# Mutating a nanobody against a Sediminispirochaeta smaragdinae ErfK/YbiS/YcfS/YnhG family protein

Target sequence: MIMSWNRREKKLVCGNRKIPCSCIVRNELNGWRPLANKPAQDEVVRSLPENIPYMPRPFPVGRWNVGRPVPRSHPYKAPYYIPTDAFQMLPRWELDDDGGYLRETEDMVRDEDYGLHCSSSNTTLGCIRITKEKDLLWMVEKINRTLDTGEKVYLEVAA

Starting nanobody (VHH): QVQLVESGGGLVQAGGSLRLSCAASGFDVEFFRFAWYRQAPGKEREWVAAISKFGTTIKYADSVKGRFTISRDNAKNTVYLQMNSLKPEDTAVYYCYVRSGDRYWGQGTQVTVSA

In silico complex, binder last:
């Protein structure tokens, strides 16, 4: 099964349906947070490679594998996350000692963890936001049924 | 129904080796980051190693760097921790961890290293 989305469109094609969606990217660095006034970042950050600051960009153009949806119980991101293997190379930013934005550098970082989900926020860090929970649940069922047959699921993203 | 099942723990003499396995079900391991943690008696659970999705980034705690190797086999839907040059201070229950959205822990597997 191939899902398709043109980044200029507010609807994603999945099966015989056009699903309302958005990808309005936050204007804040990802991969790093200023130290002052940000106490909640430490545990998640410590369990994985050091954050490398970069500016988030929209879900990358390409054809990506879609993995089995996983449950989420978090009140703002429930009920599922639909993972993909999507990635893109983004410029690393240089920061000052206080975490202010100095400049893009020539160094590149691999930005990953692009997927599909519902959110109460209108913006994301590059994931595709499915506007309605009922549509997400329908997509989850469709993806699971397809994967259960041994057929692969793809997401095609066009500019 | 996400589930993680660890195996491969046991008793080993100092200088020995063990390979831990974390078999996942209900999701595909290649799409998620995994970590190993360990907990010694009377201590807090501590991070040991992590692997990014697709294996592009791997990190270790300083205490295990150069001795332990985290890896994954996507075809078997399994994550591994190869532990070499084991020391008595490596004695702990080892846990596999994934945050796929919610946080999931395995049941743990006991590793005991005798002097």
């Amino acid at each position: 099964m191939i899902m398709s989305w043109n980044r200029r469109e507010k609807k994603l094609v999945c099966g015989n349906r056009k699903i309302p969606c958005s990808c309005i990217v936050r204007n804040e660095l990802n991969g790093w947070r200023p130290l002052a006034n940000k106490p909640a970042q430490d545990e998640v950050v410590r369990s994985l490679p050091e954050n490398i600051p970069y500016m988030p960009r929209p879900f990358p153009v390409g054809r990506w594998n879609v993995g089995r949806p996983v449950p989420r119980s978090h009140p703002y991101k429930a009920p599922y996350y639909i993972p993909t293997d999507a990635f893109q190379m983004l410029p690393r930013w240089e920061l000052d000692d206080d975490g202010g934005y100095l400049r893009e550098t020539e160094d590149m970082v691999r930005d990953e963890d692009y997927g599909l989900h519902c959110s109460s926020s209108n913006t994301t860090l590059g994931c595709i936001r499915i506007t309605k929970e009922k549509d997400l649940l329908w997509m989850v069922e469709k993806i699971n049924r397809t994967l259960d047959t041994g057929e692969k699921v793809y997401l095609e993203v066009a500019a | 129904q996400v589930q993680l099942v660890e195996s491969g723990g046991g008793l080993v003499q100092a200088g020995g080796s063990l390979r831990l396995s974390c078999a996942a079900s209900g999701f595909d391991v290649e799409f998620f980051r995994f970590a190993w943690y360990r907990q010694a008696p009377g201590k807090e659970r501590e991070w040991v190693a992590a692997i990014s999705k697709f294996g592009t980034t791997i990190k270790y705690a300083d205490s295990v760097k150069g001795r332990f190797t985290i890896s994954r086999d996507n075809a078997k839907n399994t994550v591994y921790l190869q532990m070499n040059s084991l020391k008595p201070e490596d004695t702990a229950v080892y846990y596999c961890y994934v945050r796929s959205g919610d946080r999931y822990w395995g049941q743990g597997t006991q590793v005991t290293v005798s002097a």

The site on this protein includes a short helix and loop around target Ser47, a stretch from Asn65 to Ser73, a patch from Tyr81 to Asp85, and the acidic pair Glu112 and Asp113. The binder's CDR1 rests phenylalanines around target Val70 and Pro83, CDR2 faces the acidic residues, and CDR3 reaches target Arg72 and Ser73.

Numbering is sequential along each chain and follows no antibody scheme. Every structure and binding outcome here is computed rather than measured.

## Trial 1: p.Phe31Ser + p.Gly101Val

In silico, the affinity of p.Phe31Ser + p.Gly101Val falls far below that of the starting design. Binder Phe31 originally covers target Asn65 to Gly67 and Pro83 to Asp85, while binder Gly101 only grazes target Pro71 and Arg72. The variant cannot be placed reliably, so its contacts are unknown. Losing the broad ring is a plausible cause, but valine could also restrict the CDR3 backbone. The starting design remains the running best.

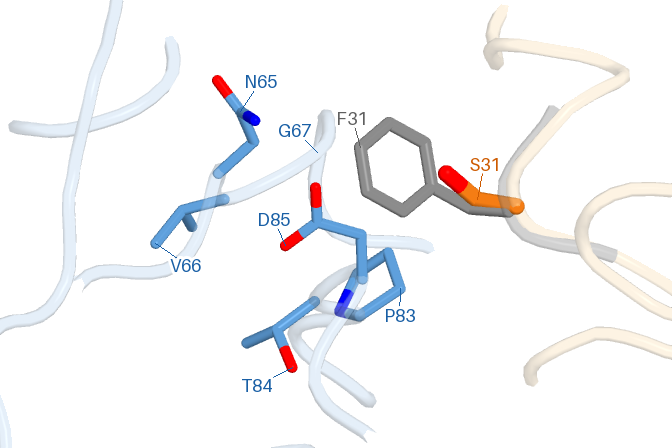
Binder p.Phe31Ser, overlaid on the earlier pose, with the old side chain gray, the new one orange, and target Asn65 to Gly67 and Pro83 to Asp85 blue. In every panel, a dashed line is a polar contact in that particular model; only those that persist from model to model count as bonds in the text.

## Trial 2: p.Ser100Tyr

The p.Ser100Tyr mutant looks like a large step backward in the prediction. Binder Ser100, in CDR3, sits against target Val70. With tyrosine there is no trustworthy model of the complex, so a lack of room for the ring is only a guess. Serine stays.

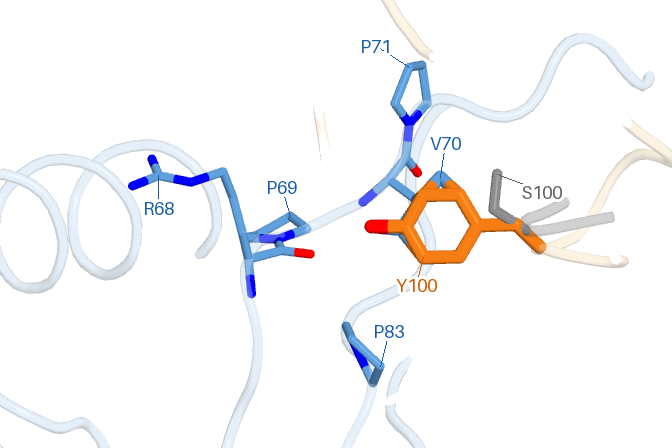
Binder p.Ser100Tyr beside target Arg68 to Pro71 and Pro83.

## Trial 3: p.Asp28Gln

For p.Asp28Gln, the computed effect is favorable for binding. This CDR1 position hydrogen-bonds to the backbone of target Arg68 both before and after, so the contacts do not explain the gain. The longer, neutral amide may simply suit a backbone partner better than a carboxylate does. Gln28 is carried forward.

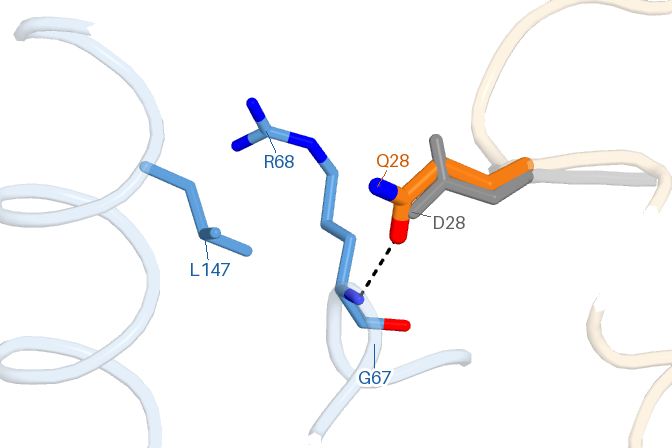
Binder p.Asp28Gln with target Gly67, Arg68 and Leu147.

## Trial 4: p.Lys53Gln

The p.Lys53Gln variant is predicted to bind more avidly than the running best. Binder Lys53, in CDR2, lies against target Glu112 and Asp113 and forms a salt bridge with the latter. Glutamine gives up the bridge but hydrogen-bonds to the backbones of target Thr84 and Asp113, while its own backbone bonds to Glu112. Binder Ala50 also gains contact with target Leu48. These directional bonds apparently outweigh the charge pair, even beside acidic residues. Gln53 is kept.

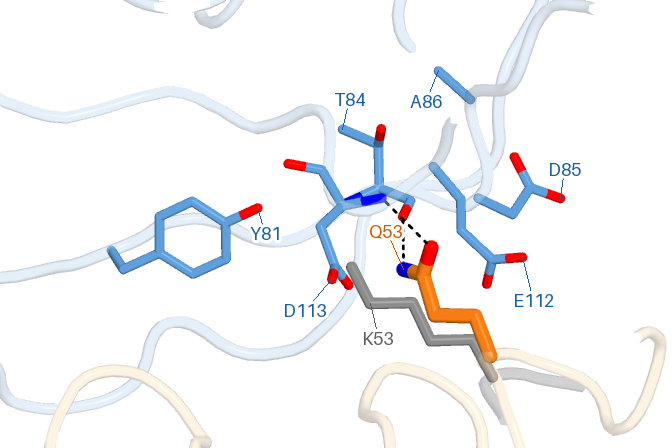
Binder p.Lys53Gln among target Thr84, Asp85, Glu112 and Asp113.

## Trial 5: p.Gln53Tyr

Carrying p.Gln53Tyr, the binder is expected to attach less firmly than the running best. Tyrosine touches target Asp85 and Glu112 and bonds to the backbones of target Asp85 and Ala86, but glutamine's bonds to Thr84, Glu112 and Asp113 disappear. Binder framework residue Trp47 also loses target Ser47. The rigid ring probably carries its polar tip too far to reproduce the earlier network. Gln53 stays.

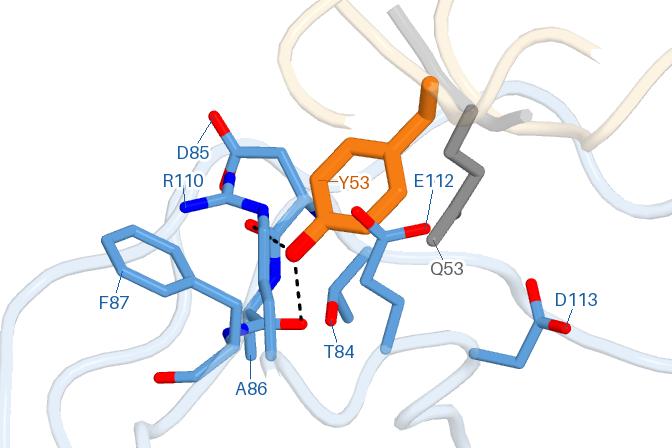
Binder p.Gln53Tyr with target Thr84 to Phe87, Glu112 and Asp113.

## Trial 6: p.Arg33Tyr + p.Asp102Thr

Following p.Arg33Tyr + p.Asp102Thr, the nanobody is predicted to bind far less tightly than the running best. In CDR1, Arg33 contacts target Leu48 and forms a salt bridge with target Asp113, whereas tyrosine only brushes target Leu48 and Glu50. In CDR3, threonine retains Asp102's contact with target Arg72 but loses the hydrogen bonds to target Ser73. A new bond from binder Tyr104 to the target Pro71 backbone does not compensate. Either mutation could be responsible, and neither is kept.

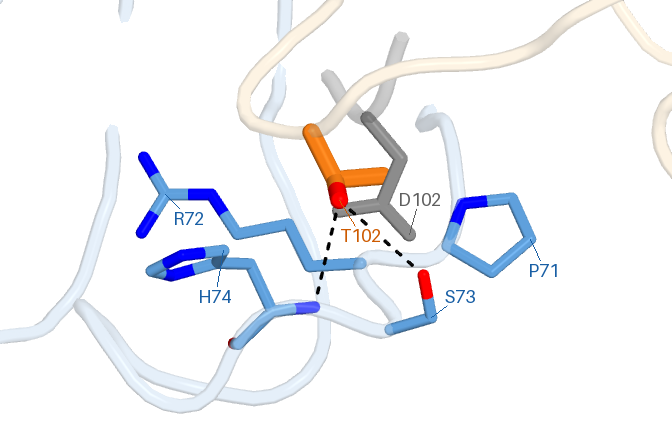
Binder p.Asp102Thr beside target Pro71 to His74.

## Trial 7: p.Ser100Tyr

In silico, p.Ser100Tyr, now made alongside Gln28 and Gln53, sharply lowers affinity relative to the running best. Binder Ser100 hardly reaches target Val70 and Pro71 here, while tyrosine leans on Val70 and bonds to the Pro71 backbone. However, the nanobody shifts, and its Ala50 leaves target Leu48. The ring seems to win local contacts at the expense of the overall fit, which agrees with trial 2. Serine is retained.

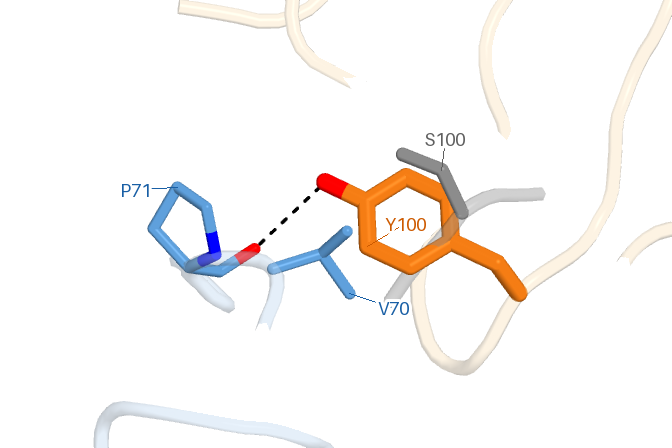
Binder p.Ser100Tyr with target Val70 and Pro71.

## Trial 8: p.Phe27Asn + p.Gln28Leu

As modelled, the p.Phe27Asn + p.Gln28Leu mutant looks like a major setback. In the running best, CDR1 Phe27 skims target Val70 and Gln28 bonds to the target Arg68 backbone. The variant has no dependable docked position. Leucine's side chain cannot make that bond, and the phenylalanine may help shape CDR1, but the two effects cannot be separated. Both mutations are dropped.

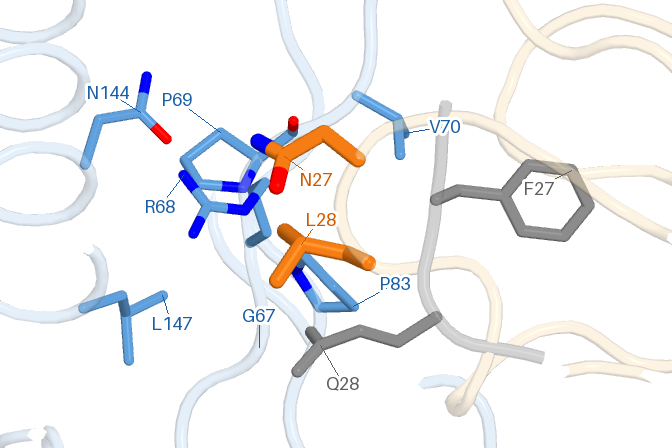
Binder p.Phe27Asn + p.Gln28Leu, overlaid on the earlier pose, near target Gly67 to Val70.

## Trial 9: p.Arg33Ile

The predicted effect of p.Arg33Ile is strongly unfavorable for binding. Isoleucine preserves this CDR1 position's contact with target Leu48 but cannot form the salt bridge to target Asp113. With no other mutation present, the result suggests that arginine's reach and charge matter and that hydrophobic contact alone is insufficient. Arg33 stays.

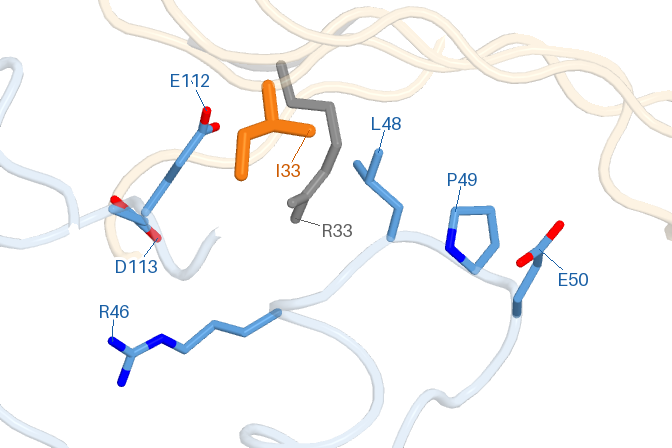
Binder p.Arg33Ile with target Leu48, Glu50, Glu112 and Asp113.

## Trial 10: p.Phe31Leu + p.Phe54Asn

The p.Phe31Leu + p.Phe54Asn variant is expected to bind less avidly than the running best. Binder Leu31 holds target Gly67, Pro83 and Thr84 and adds Asp85, but misses Asn65 and Val66, which the ring reaches. In CDR2, position 54 moves from target Asp85 to Arg110.

Binder Arg33 gains contact with target Glu112, but binder Gln53 loses its bond to target Asp113, and binder Thr56 lets go of target Arg110. Reduced coverage in CDR1, a disturbed CDR2 network, or both could account for the decline. The pair is not kept.

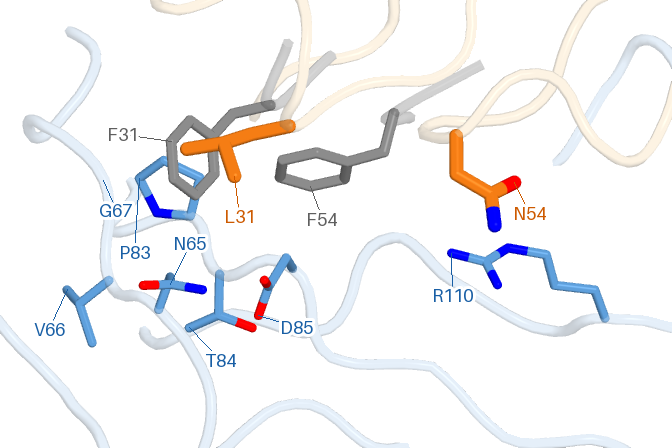
Binder p.Phe31Leu + p.Phe54Asn with target Asn65 to Gly67, Pro83 to Asp85 and Arg110.

## Trial 11: p.Asp102His

With p.Asp102His, the modelled binder attaches much less firmly than the running best. Binder Asp102 rests against target Arg72 and Ser73, bonding to both the backbone and side chain of the serine. Histidine keeps only the side-chain bond. A compact carboxylate probably suits this loop because its oxygens can accept both bonds, and its charge may complement the nearby arginine. Asp102 stays.

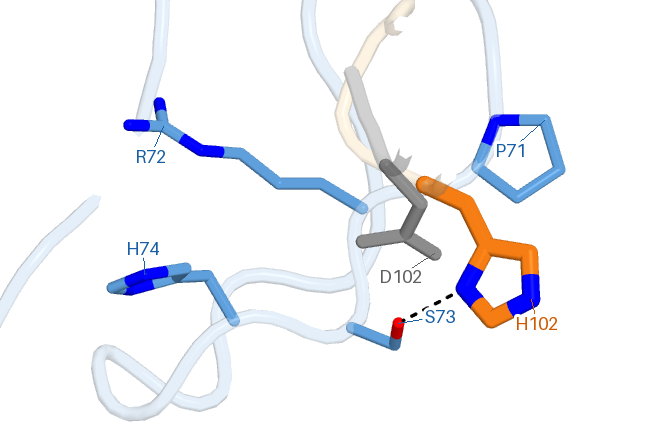
Binder p.Asp102His beside target Pro71 to His74.

## Trial 12: p.Phe54Ser

After p.Phe54Ser, the nanobody is predicted to bind more tightly than the running best. Binder Phe54 lies against target Asp85, a charged partner for a nonpolar ring. Serine instead hydrogen-bonds to target Arg110 and Glu112, and its backbone also bonds to Glu112. Binder Arg33 and Thr57 gain contact with target Val45 and Leu48, respectively, although binder Thr56 loses its bond to Arg110. A small hydroxyl side chain appears to suit this charged surface. Ser54 is carried forward.

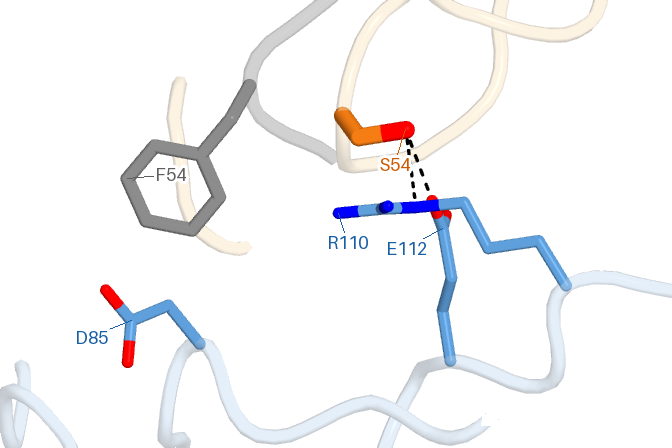
Binder p.Phe54Ser with target Asp85, Arg110 and Glu112.

## Trial 13: p.Phe31Tyr + p.Thr57Tyr

In silico, the affinity of p.Phe31Tyr + p.Thr57Tyr improves over the running best. Binder Tyr31 covers the same target residues as phenylalanine. In CDR2, Thr57 touches only target Leu48, whereas Tyr57 spans target Leu48, Pro49 and Arg110 and bonds to the Arg110 backbone.

The nanobody repositions, with its Ser52 now bonding to target Glu112 and its Gln53 settling against target Asp113. The contacts change more at position 57, but neither mutation is tested alone, so the credit belongs to the pair. Both are kept.

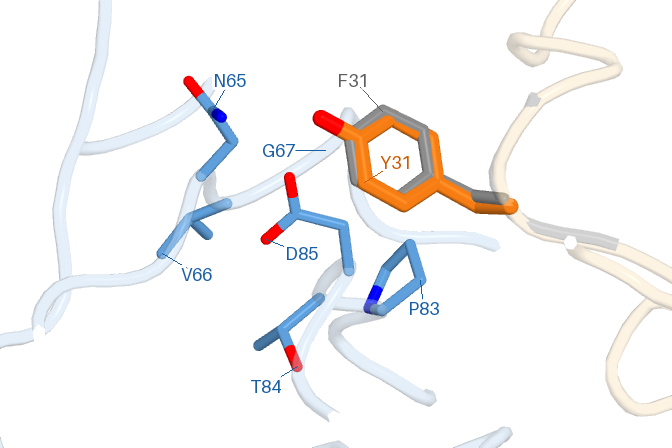
Binder p.Phe31Tyr with target Asn65 to Gly67 and Pro83 to Asp85.

## Trial 14: p.Asp102Tyr

The p.Asp102Tyr mutant looks like a step backward in predicted binding. Tyrosine still touches target Ser73, but it loses aspartate's hydrogen bonds to that residue and the contact with target Arg72. Like threonine and histidine, it lacks the bond to the Ser73 backbone, which strengthens the inference that this bond helps anchor CDR3. The running best is unchanged.

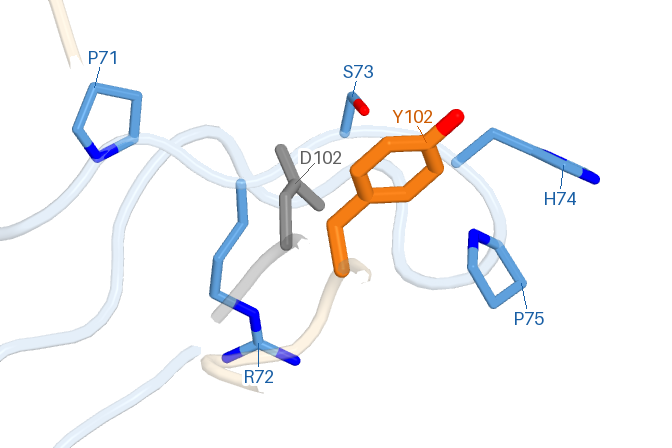
Binder p.Asp102Tyr beside target Pro71 to Pro75.

## Trial 15: p.Arg33His

For p.Arg33His, the computed effect is unfavorable for binding. In the running best, binder Arg33 bonds to the backbones of target Val45, Arg46 and Leu48, lies along Val45 and Leu48, and pairs with target Asp113. Histidine only touches target Val45 and Glu112. Binder Gln53 also loses its backbone bond to Glu112 and its packing against Asp113. The shorter, mostly neutral side chain probably cannot link the helix to the acidic loop. Arg33 stays.

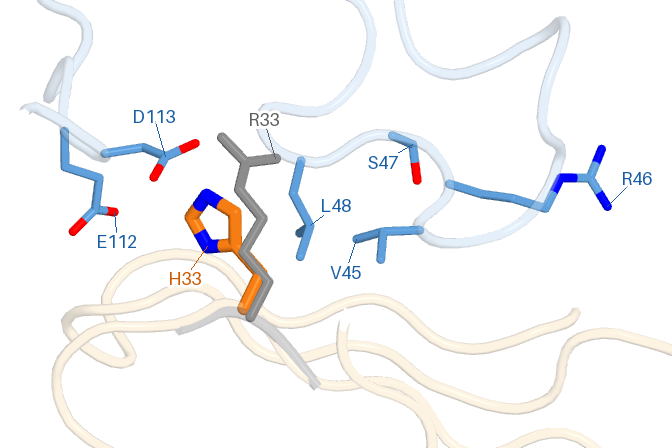
Binder p.Arg33His with target Val45 to Leu48, Glu112 and Asp113.

## Final design: p.Asp28Gln + p.Phe31Tyr + p.Lys53Gln + p.Phe54Ser + p.Thr57Tyr

The overall best is the design from trial 13. Its interface is modelled with confidence, and its predicted binding is far better than that of the starting nanobody.

Final sequence: QVQLVESGGGLVQAGGSLRLSCAASGFQVEYFRFAWYRQAPGKEREWVAAISQSGTYIKYADSVKGRFTISRDNAKNTVYLQMNSLKPEDTAVYYCYVRSGDRYWGQGTQVTVSA

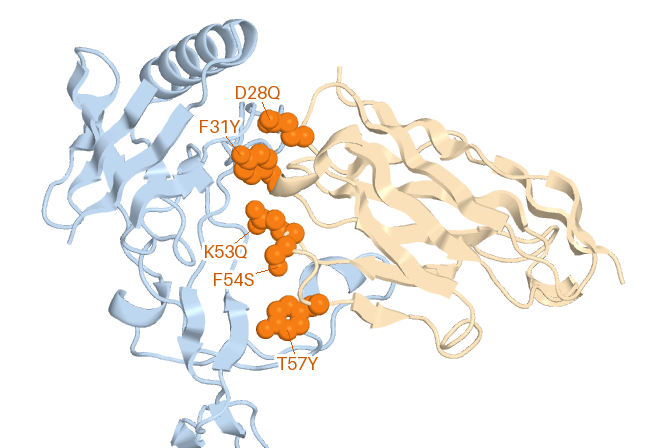
The whole final complex, with the target pale blue, the binder pale orange, and side chains that differ from the start as orange spheres.

## What this target wants from a binder

In CDR1, the predictions favor an aromatic ring at position 31, covering the target surface around Gly67 and Pro83. They also favor arginine at 33, linking target Asp113 to the backbone around Val45, and glutamine over aspartate at 28.

In CDR2, they favor neutral hydrogen-bonding side chains: glutamine at 53 and serine at 54, facing target Thr84, Arg110, Glu112 and Asp113. Tyrosine at 57 extends the contact surface, though its benefit is seen only together with binder Tyr31. In CDR3, they favor aspartate at 102 to hold target Ser73, and serine over tyrosine at 100.

The predictions argue against replacing binder Arg33 or Asp102 and against tyrosine at 53 or 100. Removing the rings at binder positions 27 or 31 also looks risky, although that evidence comes only from paired mutations.